Designing an antibody against the RNA-binding domain of Rho

A surface that mixes exposed aromatic rings with charged side chains poses a double problem: a binder must cover the nonpolar patches while compensating any polar group that it takes out of water. The site considered here, on the RNA-binding domain of transcription termination factor Rho from Borreliella burgdorferi, was such a surface. The binder was an antibody Fv.

Target sequence: DVLFTGVLDVLSDGYGFLRTASNSYLSGGNDVYVSPSQIRLFNLRTGDILYGQIRSPRDGERFFAMVKIKSINDQD

Starting design: VH: EVQLVQSGAEVKKPGSSVKVSCKASGGTISEYYISWVRQAPGQGLEWMGGIFAFFGTTNYAQKFQGRVTITADESTSTAYMELSSLRSEDTAVYYCARDSLLYYNEMIWGQGTLVTVSS VL: NFMLTQPHSVSESPGKTVTISCTRSSGNIGDYTIYWYQQRPGSAPTTVIYRKNKRASGVPDRFSGSIDSSSNSASLTISGLKTEDEADYYCQSVDNSTSITVFGGGTKLTVL

This is the structural model for those sequences.
């Protein structure tokens, strides 16, 4: 039930990370993984602003992961 | 398979700096975490720090904070470790090792670089 | 700051089983990722175990890793010991959230 907002940066392998806005979320440990399936399903692109639910790392993961996208660029 | 190839051995004077390179062959470093680990003669492994090459974000062991600088050049698939203000106790073999960006997986180690600090 | 404590040396006969411990001084060891490395003289380390109990590529199944929460330790177990297993073994504990890490002091395994 942890909520997060960030700007999507899509990598060449098809997954992405949410990067935080400067002053509030600059720490290097706060990037959030976004899966290729979510990117395809919602036709997401680098620069999109995502808001949604995230989960802590599991199964040897390094990063928090997006679980449920609630809005994209302020739209449901 | 991605291999890590490190620069050659160096002999340095106290007070100088050394910069060791670590090149990933057969792939790119942008999808890896690169660690730097050293081993003084007859001693154990000592973690110095690492870098998420894609983000440029570094992590340093407290012991080396202020003396070590770790960088990455994605265009050449090369990571660098620079250690300044060298002393005789910095004589060691310096290793780079890589793990995946997303997961804690099998670490792949470079061959090591001997740095000898002597007057 | 925390420490990882390993025995300085262990020895055992060929064909037998040895267990090398790695005890964390603070924090619950189960909350951290654990690696085990083998280092033969004059060589770079190689990964034996990652993520507490996963064998690296090419590592025989006689090598295994485990966690014991009650003693706050990890263990590397090598069954069916062979003379080529004689090496130094290091554990490493990684803080998943910060990537800050520590190595144990190392254990010299002698196969007699």
């Amino acid at each position: 039930d942890v909520l997060f907002t960030g700007v999507l940066d899509v990598l060449s392998d098809g997954y992405g990370f949410l990067r935080t806005a400067s002053n509030s979320y600059l720490s290097g440990g706060n990037d959030v993984y976004v899966s290729p399936s979510q990117i395809r399903l919602f036709n997401l692109r680098t620069g999109d602003i995502l808001y949604g639910q995230i989960r802590s790392p599991r199964d040897g993961e390094r990063f928090f992961a997006m679980v449920k996208i609630k809005s994209i660029n302020d739209q449901d | 398979e991605v291999q890590l190839v490190q620069s050659g051995a160096e002999v340095k004077k106290p007070g100088s700096s050394v910069k060791v390179s670590c090149k990933a062959s057969g792939g790119t470093i942008s999808e890896y975490y690169i660690s730097w680990v050293r081993q003084a003669p007859g001693q154990g492994l000592e973690w110095m720090g690492g870098i998420f090459a894609f983000f440029g974000t570094t992590n340093y062991a407290q012991k080396f904070q202020g003396r070590v600088t770790i960088t990455a050049d994605e265009s050449t698939s090369t990571a660098y470790m620079e250690l300044s203000s060298l002393r005789s106790e910095d004589t060691a073999v310096y290793y780079c090792a890589r793990d995946s960006l997303l997961y804690y997986n099998e670490m792949i180690w470079g061959q090591g670089t001997l740095v000898t600090v002597s007057s | 700051n925390f420490m990882l404590t390993q025995p300085h040396s262990v020895s055992e006969s060929p064909g037998k089983t040895v267990t090398i411990s790695c005890t964390r001084s603070s924090g619950n060891i189960g909350d951290y990722t654990i690696y085990w490395y083998q280092q033969r003289p004059g060589s770079a380390p190689t990964t034996v175990i990652y993520r507490k109990n996963k064998r690296a590529s090419g590592v025989p199944d006689r090598f295994s890793g485990s966690i014991d929460s009650s003693s706050n330790s990890a263990s590397l177990t090598i069954s069916g010991l062979k003379t080529e297993d004689e090496a130094d073994y290091y554990c490493q504990s990684v803080d998943n959230s910060t990537s800050i890490t520590v190595f144990g002091g190392g254990t010299k395994l002698t196969v007699l």

All structures and binding outcomes described here were computed predictions, and none was measured. Numbering runs sequentially along each chain rather than by an antibody scheme. Binder residues are marked VH or VL, and the others belong to the target.

The target's strands displayed Leu11, Tyr15, Phe17 and Tyr33 alongside Asp9 and Arg19, and a highly charged loop ran from Arg58 to Phe63. In the starting model, CDR-H2 lay against the strands and Phe63, while CDR-H3 reached from the aromatic rings to the loop. Each candidate was made from the incumbent, the best design so far, and compared with it.

1. In the model, VH Y33K + VL R51Q appeared to leave the binder far worse at binding the target. VH Tyr33 in CDR-H1 had rested against Arg62, and VL Arg51 in CDR-L2 against Gly60, but the candidate could not be placed reliably. A lysine near Arg62 may have replaced ring packing with repulsion, although the pairing prevented blaming either mutation alone.

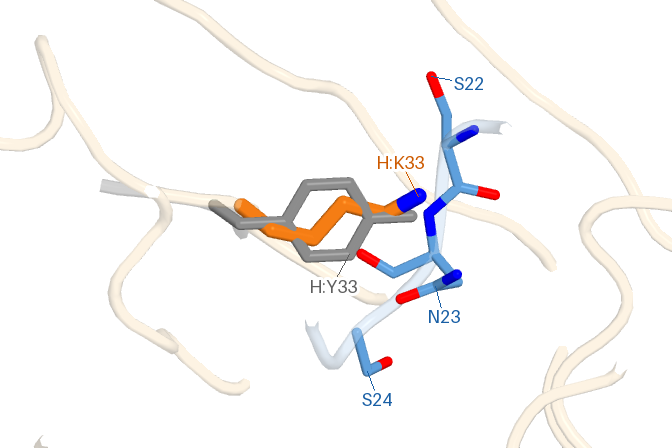
VH Y33K near target Ser22, Asn23 and Ser24, with the old binder overlaid on the new pose (old side chain gray, new orange, target blue). Each close-up shows one of several predicted models, with close polar atoms joined by dashes; the text goes by what most predictions agree on, which may be fewer bonds.

2. VH F52L + VH Y104F was predicted to be an affinity-neutral change, and the incumbent stayed. In CDR-H2, VH Leu52 still met Phe63 but lacked the phenylalanine's contact with Arg62. In CDR-H3, VH Phe104 kept the backbone hydrogen bond to Gly60 and the packing along Gly60 to Arg62. A new salt bridge from VL Lys52 to Asp59 may have offset packing lost elsewhere.

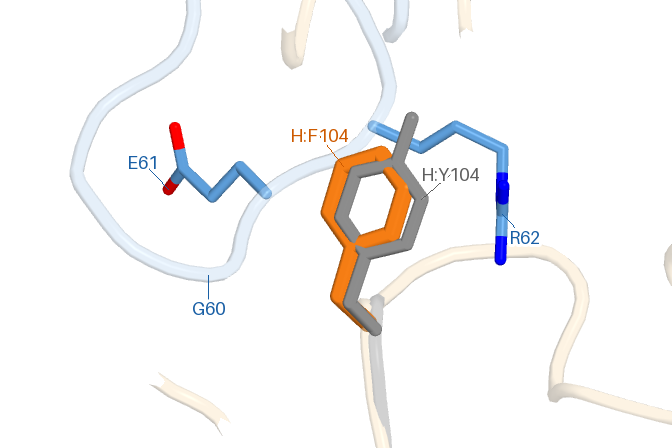
VH Y104F beside target Gly60, Glu61 and Arg62.

3. VH F54K + VH L101E was expected to lower affinity greatly. VH Phe54 in CDR-H2 had covered Leu11, and VH Leu101 in CDR-H3 had covered Phe17 and Phe63. No dependable complex emerged afterward. Both mutations put charges where nonpolar groups had met, so the cost of stripping water from those charges was a plausible cause.

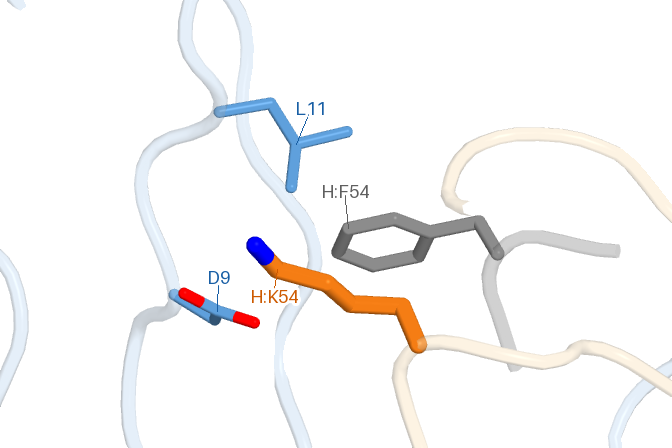
VH F54K with target Asp9 and Leu11.

4. With VH Y103F, the modelled complex seemed about as tightly bound, and the mutation was not kept. This CDR-H3 residue still lay against Glu61 and bonded to Arg62 through its backbone. Neither contact required the hydroxyl, which appeared dispensable in this background.

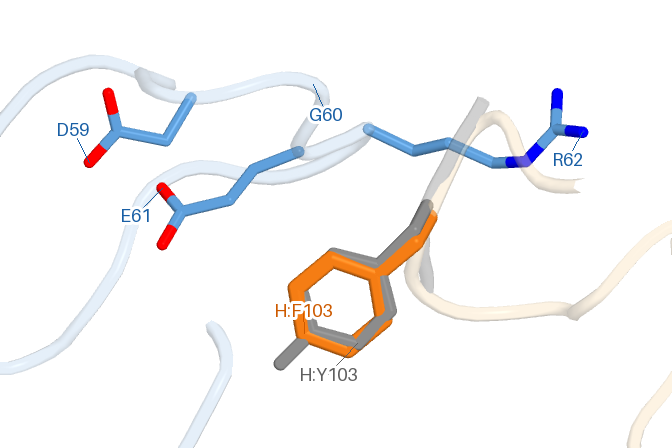
VH Y103F alongside target Asp59 to Arg62.

5. For VH D99N + VH L102V, the predicted strength of binding grew, and this CDR-H3 pair was carried forward. VH Asp99 had formed a salt bridge with Arg62, whereas asparagine only grazed it. VH Val102 preserved the leucine's contacts with target Tyr15, Phe17 and Tyr33 and its backbone bond to Arg62, while VH Glu31 gained a hydrogen bond to Ser12. Perhaps the salt bridge had not repaid the cost of burying a charge, or the smaller valine fitted better. The contacts did not settle which mutation helped.

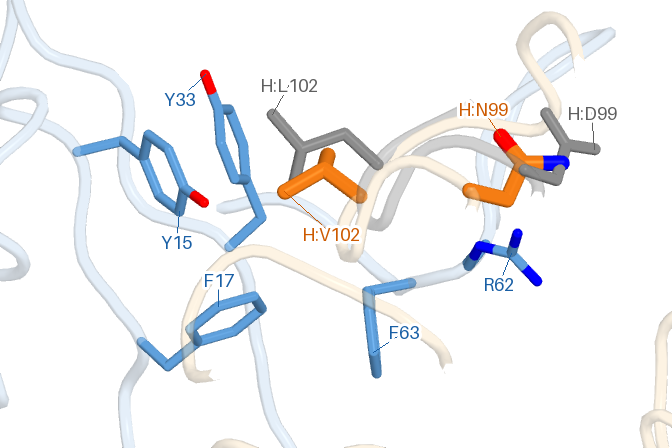
VH D99N + VH L102V among target Tyr15, Phe17, Tyr33, Arg62 and Phe63.

6. Applied to the incumbent, VH F54Y + VH N99S favored binding in the prediction, and both were adopted. VH Tyr54 still covered Leu11, Phe17 and Arg19, and its added hydroxyl hydrogen-bonded to Asp9 and Arg19. VH Ser99 made a hydrogen bond to Arg62 that asparagine had lacked. Each offered a neutral polar partner to a charged group, so either or both could have contributed.

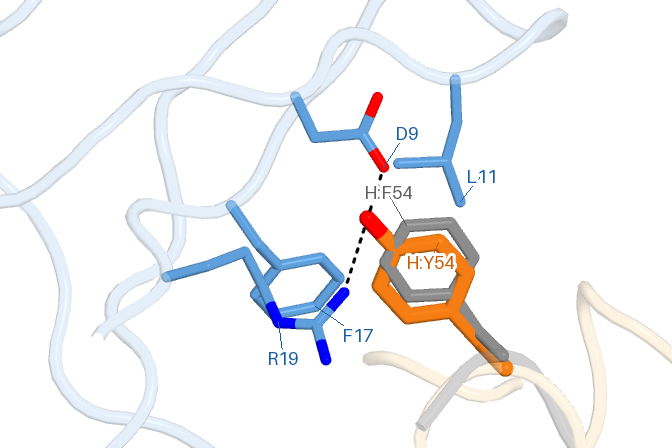
VH F54Y with target Asp9, Leu11, Phe17 and Arg19.

7. In the model, VH E31T + VH Y104F left the binder no better or worse, and the incumbent stood. VH Glu31 in CDR-H1 had bonded to Ser12 while sitting near the like charge of Asp13. Threonine still touched Asp13 but removed both the bond and the repulsion, effects that may have cancelled. VH Phe104 again reproduced the tyrosine's contacts.

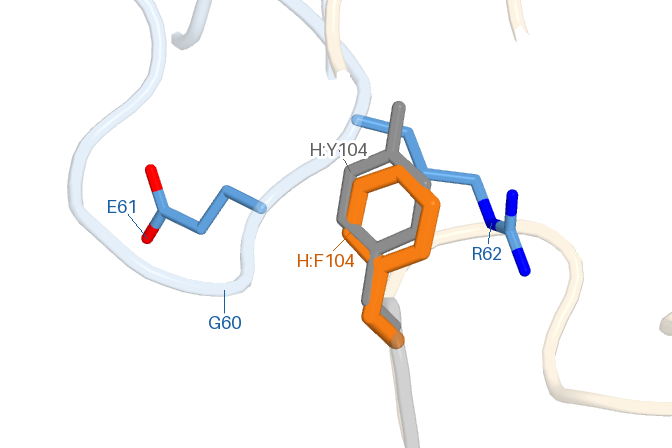
VH Y104F next to target Gly60, Glu61 and Arg62.

8. VH F52D + VH S100D was computed to be a strongly affinity-reducing change. VH Phe52 had leaned on Arg62 and Phe63, and the backbone of VH Ser100 in CDR-H3 had bonded to Arg62. The candidate had no trustworthy binding geometry. Acids might seem natural partners for arginine, but losing a ring and desolvating carboxylates probably outweighed any attraction.

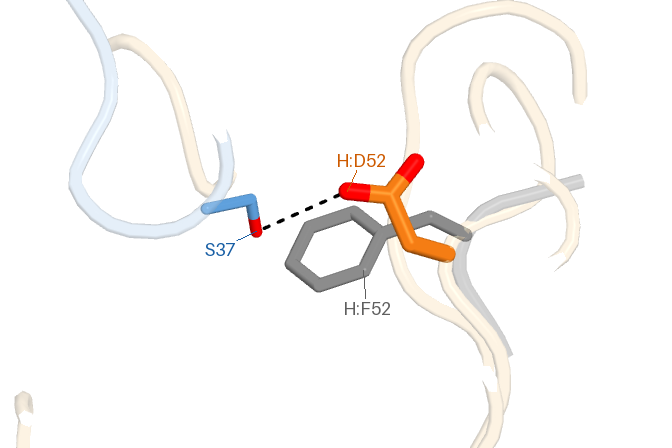
VH F52D near target Ser37, with the old binder overlaid on the new pose.

9. VL R51V was expected to raise affinity slightly, and it entered the incumbent. Arginine had touched Gly60, while valine fitted against both Asp59 and Gly60. The arginine had made no salt bridge with Asp59, so a compact nonpolar group apparently added packing at little cost.

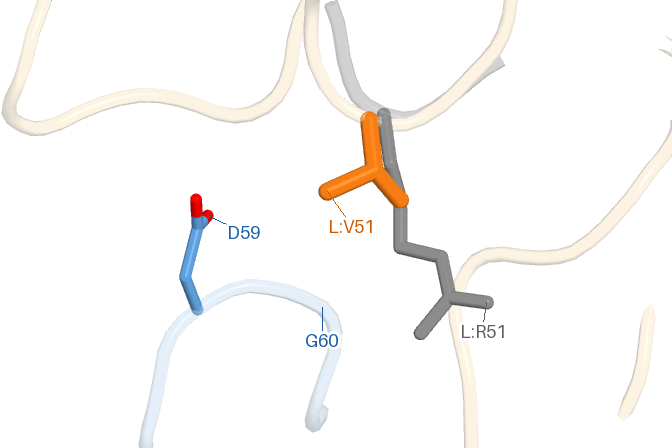
VL R51V beside target Asp59 and Gly60.

10. With VH Y104F + VL V51R, the modelled complex seemed slightly more loosely bound. The contacts at VH position 104 were unchanged, but restoring VL Arg51 gave up the packing on Asp59. Since this mirrored candidate 9, the reversion was the likelier cause.

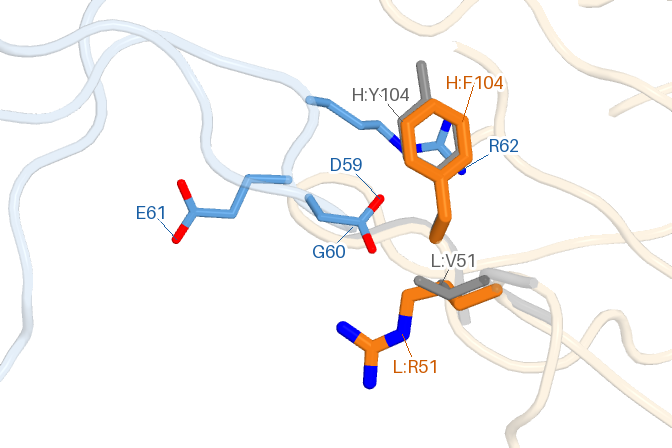
VH Y104F + VL V51R along target Asp59 to Arg62.

11. For VH F55Y + VL V51N, the predicted strength of binding shrank. VH Phe55 in CDR-H2 had contacted Phe17, Arg19, Asp31 and Phe63. Tyrosine reached Gly28 and hydrogen-bonded to Asp31 but left Phe17, while VL Asn51 scarcely reached Asp59 and Gly60. The new hydrogen bond apparently did not make up for the lost packing, though the mutations' shares were unresolved.

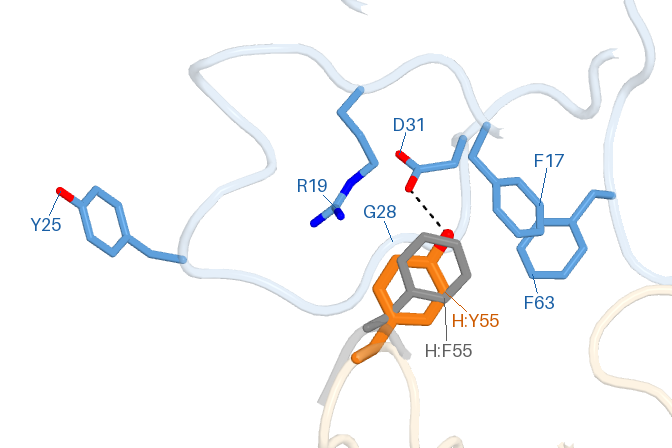
VH F55Y among target Phe17, Arg19, Tyr25, Gly28, Asp31 and Phe63.

12. Applied to the incumbent, VH F52I + VH Y103F disfavored binding in the prediction. VH Ile52 only brushed Arg62 and Phe63, where the ring had packed, and VH Glu31 lost its bond to Ser12. VH Phe103 stayed against Glu61. The isoleucine's shorter reach was a reasonable explanation, but a cost from the missing hydroxyl could not be excluded.

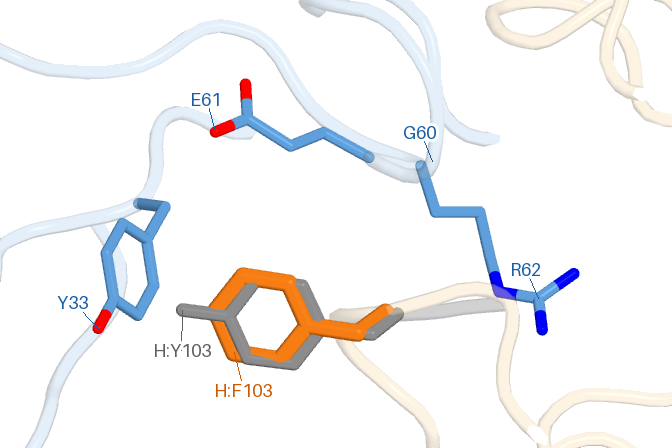
VH Y103F with target Tyr33, Gly60, Glu61 and Arg62.

13. In the model, VH F52S + VH F55R appeared to make the binder worse at binding. VH Ser52 made no lasting contact with the target. VH Arg55 gained a salt bridge to Asp31 and bonds to the backbone of Ser24 and Tyr25, but it left Phe17 and Phe63 and lay near the positive Arg19. Polar contacts again seemed a poor exchange for aromatic packing.

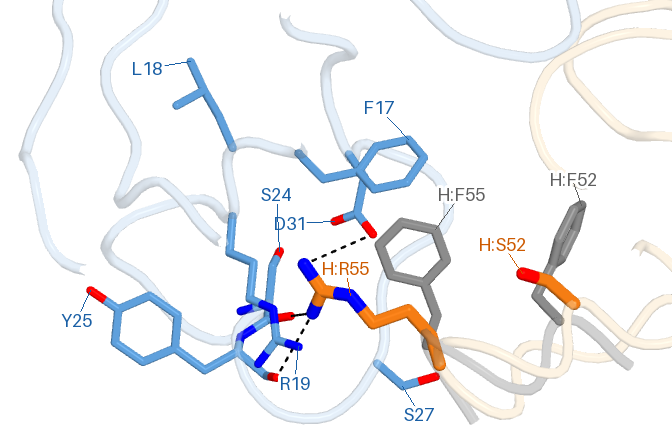
VH F52S + VH F55R with target Phe17, Arg19, Ser24, Tyr25 and Asp31.

14. VH F55V + VH Y104Q was predicted to be a sharply affinity-reducing change. The original rings had covered the patch around Phe17 and the stretch from Gly60 to Arg62, respectively, and without them the binder's placement became uncertain. Valine may have been too short, or glutamine too flexible and polar, to supply those broad surfaces.

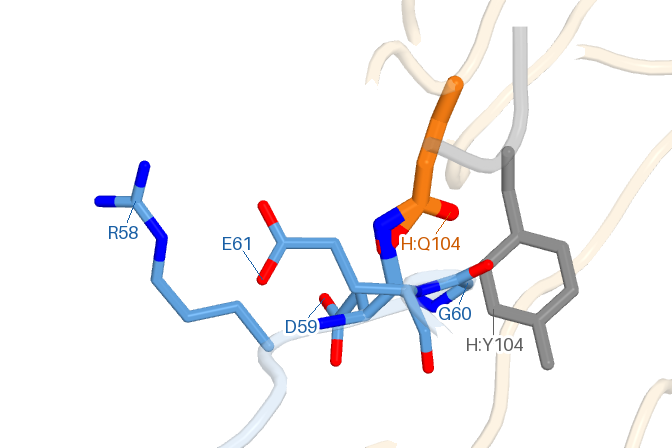
VH Y104Q near target Arg58 to Glu61, with the old binder overlaid on the new pose.

15. VH Y104F alone was expected to leave affinity essentially intact, and it was not adopted. The backbone bond to Gly60 and the packing along the loop both persisted. Tested in isolation, the mutation suggested that the hydroxyl contributed little here.

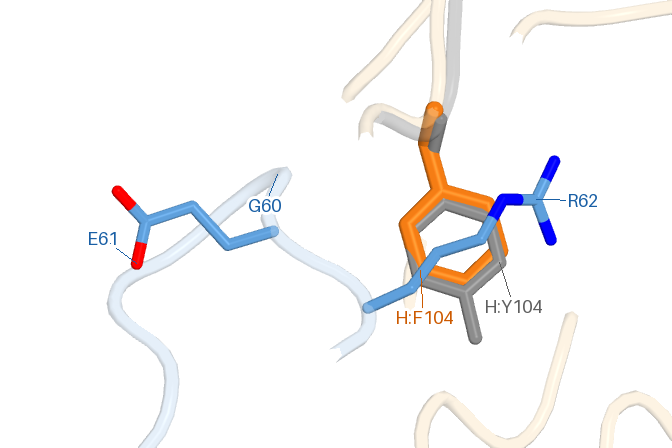
VH Y104F with target Gly60, Glu61 and Arg62.

16. With VH Y103F + VH Y104F, the modelled complex seemed more loosely bound. Both rings kept their loop contacts, and although VH Phe52 lost Phe63, it had also done so in candidate 15. The contacts therefore did not explain the decline. The comparison pointed to VH Y103F, whose earlier neutrality may have depended on the starting background or on the neighboring tyrosine.

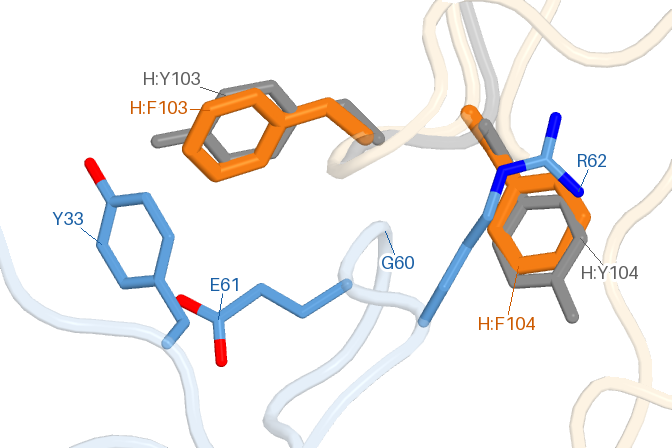
VH Y103F + VH Y104F beside target Tyr33, Gly60, Glu61 and Arg62.

17. For VH S30R + VL N96Q, the predicted strength of binding grew slightly, and both were kept. VH Arg30 in CDR-H1 remained peripheral, as serine had been, just skimming Asp9 and Leu11. In CDR-L3, VL Asn96 had hardly reached Glu61, whereas the longer glutamine hydrogen-bonded to its backbone. VH Glu31 also gained contacts with Leu11 and the Ser12 backbone, so the benefit could have come from either chain.

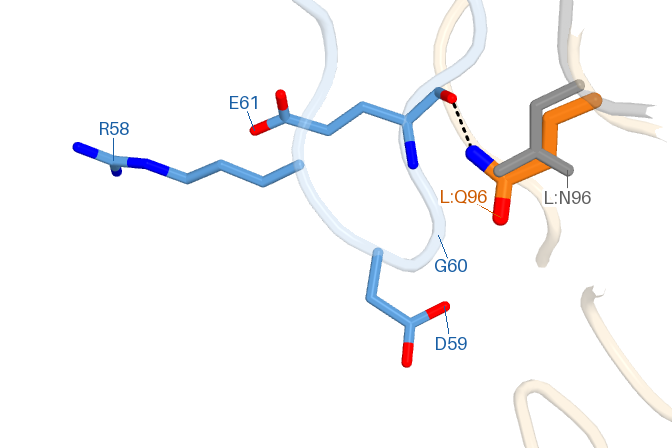
VL N96Q alongside target Arg58 to Glu61.

Candidate 17 was the best design overall, differing from the start by VH S30R + F54Y + D99S + L102V and VL R51V + N96Q. It was predicted to bind far better than the starting design, although its interface was modelled with only moderate confidence.

Final design: VH: EVQLVQSGAEVKKPGSSVKVSCKASGGTIREYYISWVRQAPGQGLEWMGGIFAYFGTTNYAQKFQGRVTITADESTSTAYMELSSLRSEDTAVYYCARSSLVYYNEMIWGQGTLVTVSS VL: NFMLTQPHSVSESPGKTVTISCTRSSGNIGDYTIYWYQQRPGSAPTTVIYVKNKRASGVPDRFSGSIDSSSNSASLTISGLKTEDEADYYCQSVDQSTSITVFGGGTKLTVL

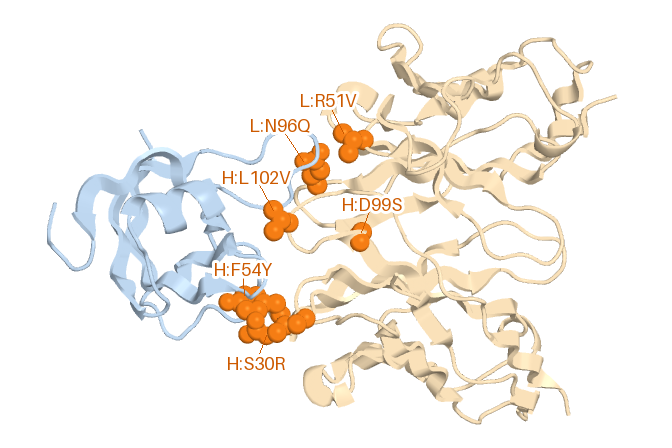
The whole final complex, with the target pale blue, the binder pale orange and the side chains that differ from the start as orange spheres.

The predictions favored a nonpolar core over the target's exposed rings: VH Phe52 against Arg62 and Phe63, VH Phe55 and VH Leu101 over Phe17 and Phe63, and a compact aliphatic residue at VH 102. Leucine was tolerated at VH 52 in one pairing. CDR-H3 held Gly60 and Arg62 through backbone hydrogen bonds, supported by rings at VH 33, 103 and 104. Tyrosine was the safer choice at VH 103, where it bonded to target Tyr33 in the final model, and with it in place either tyrosine or phenylalanine served at VH 104.

Around that core, the favored designs offered neutral hydrogen-bonding groups to charged target residues: tyrosine at VH 54 for Asp9, serine at VH 99 for Arg62 and, more tentatively, glutamine at VL 96 for the Glu61 backbone. Each arrived with another mutation, whereas the small benefit of valine at VL 51 was isolated. The predictions disfavored candidates that put new charges into the core, traded ring packing for polar contacts, or removed the hydroxyls at VH 103 and 104 together.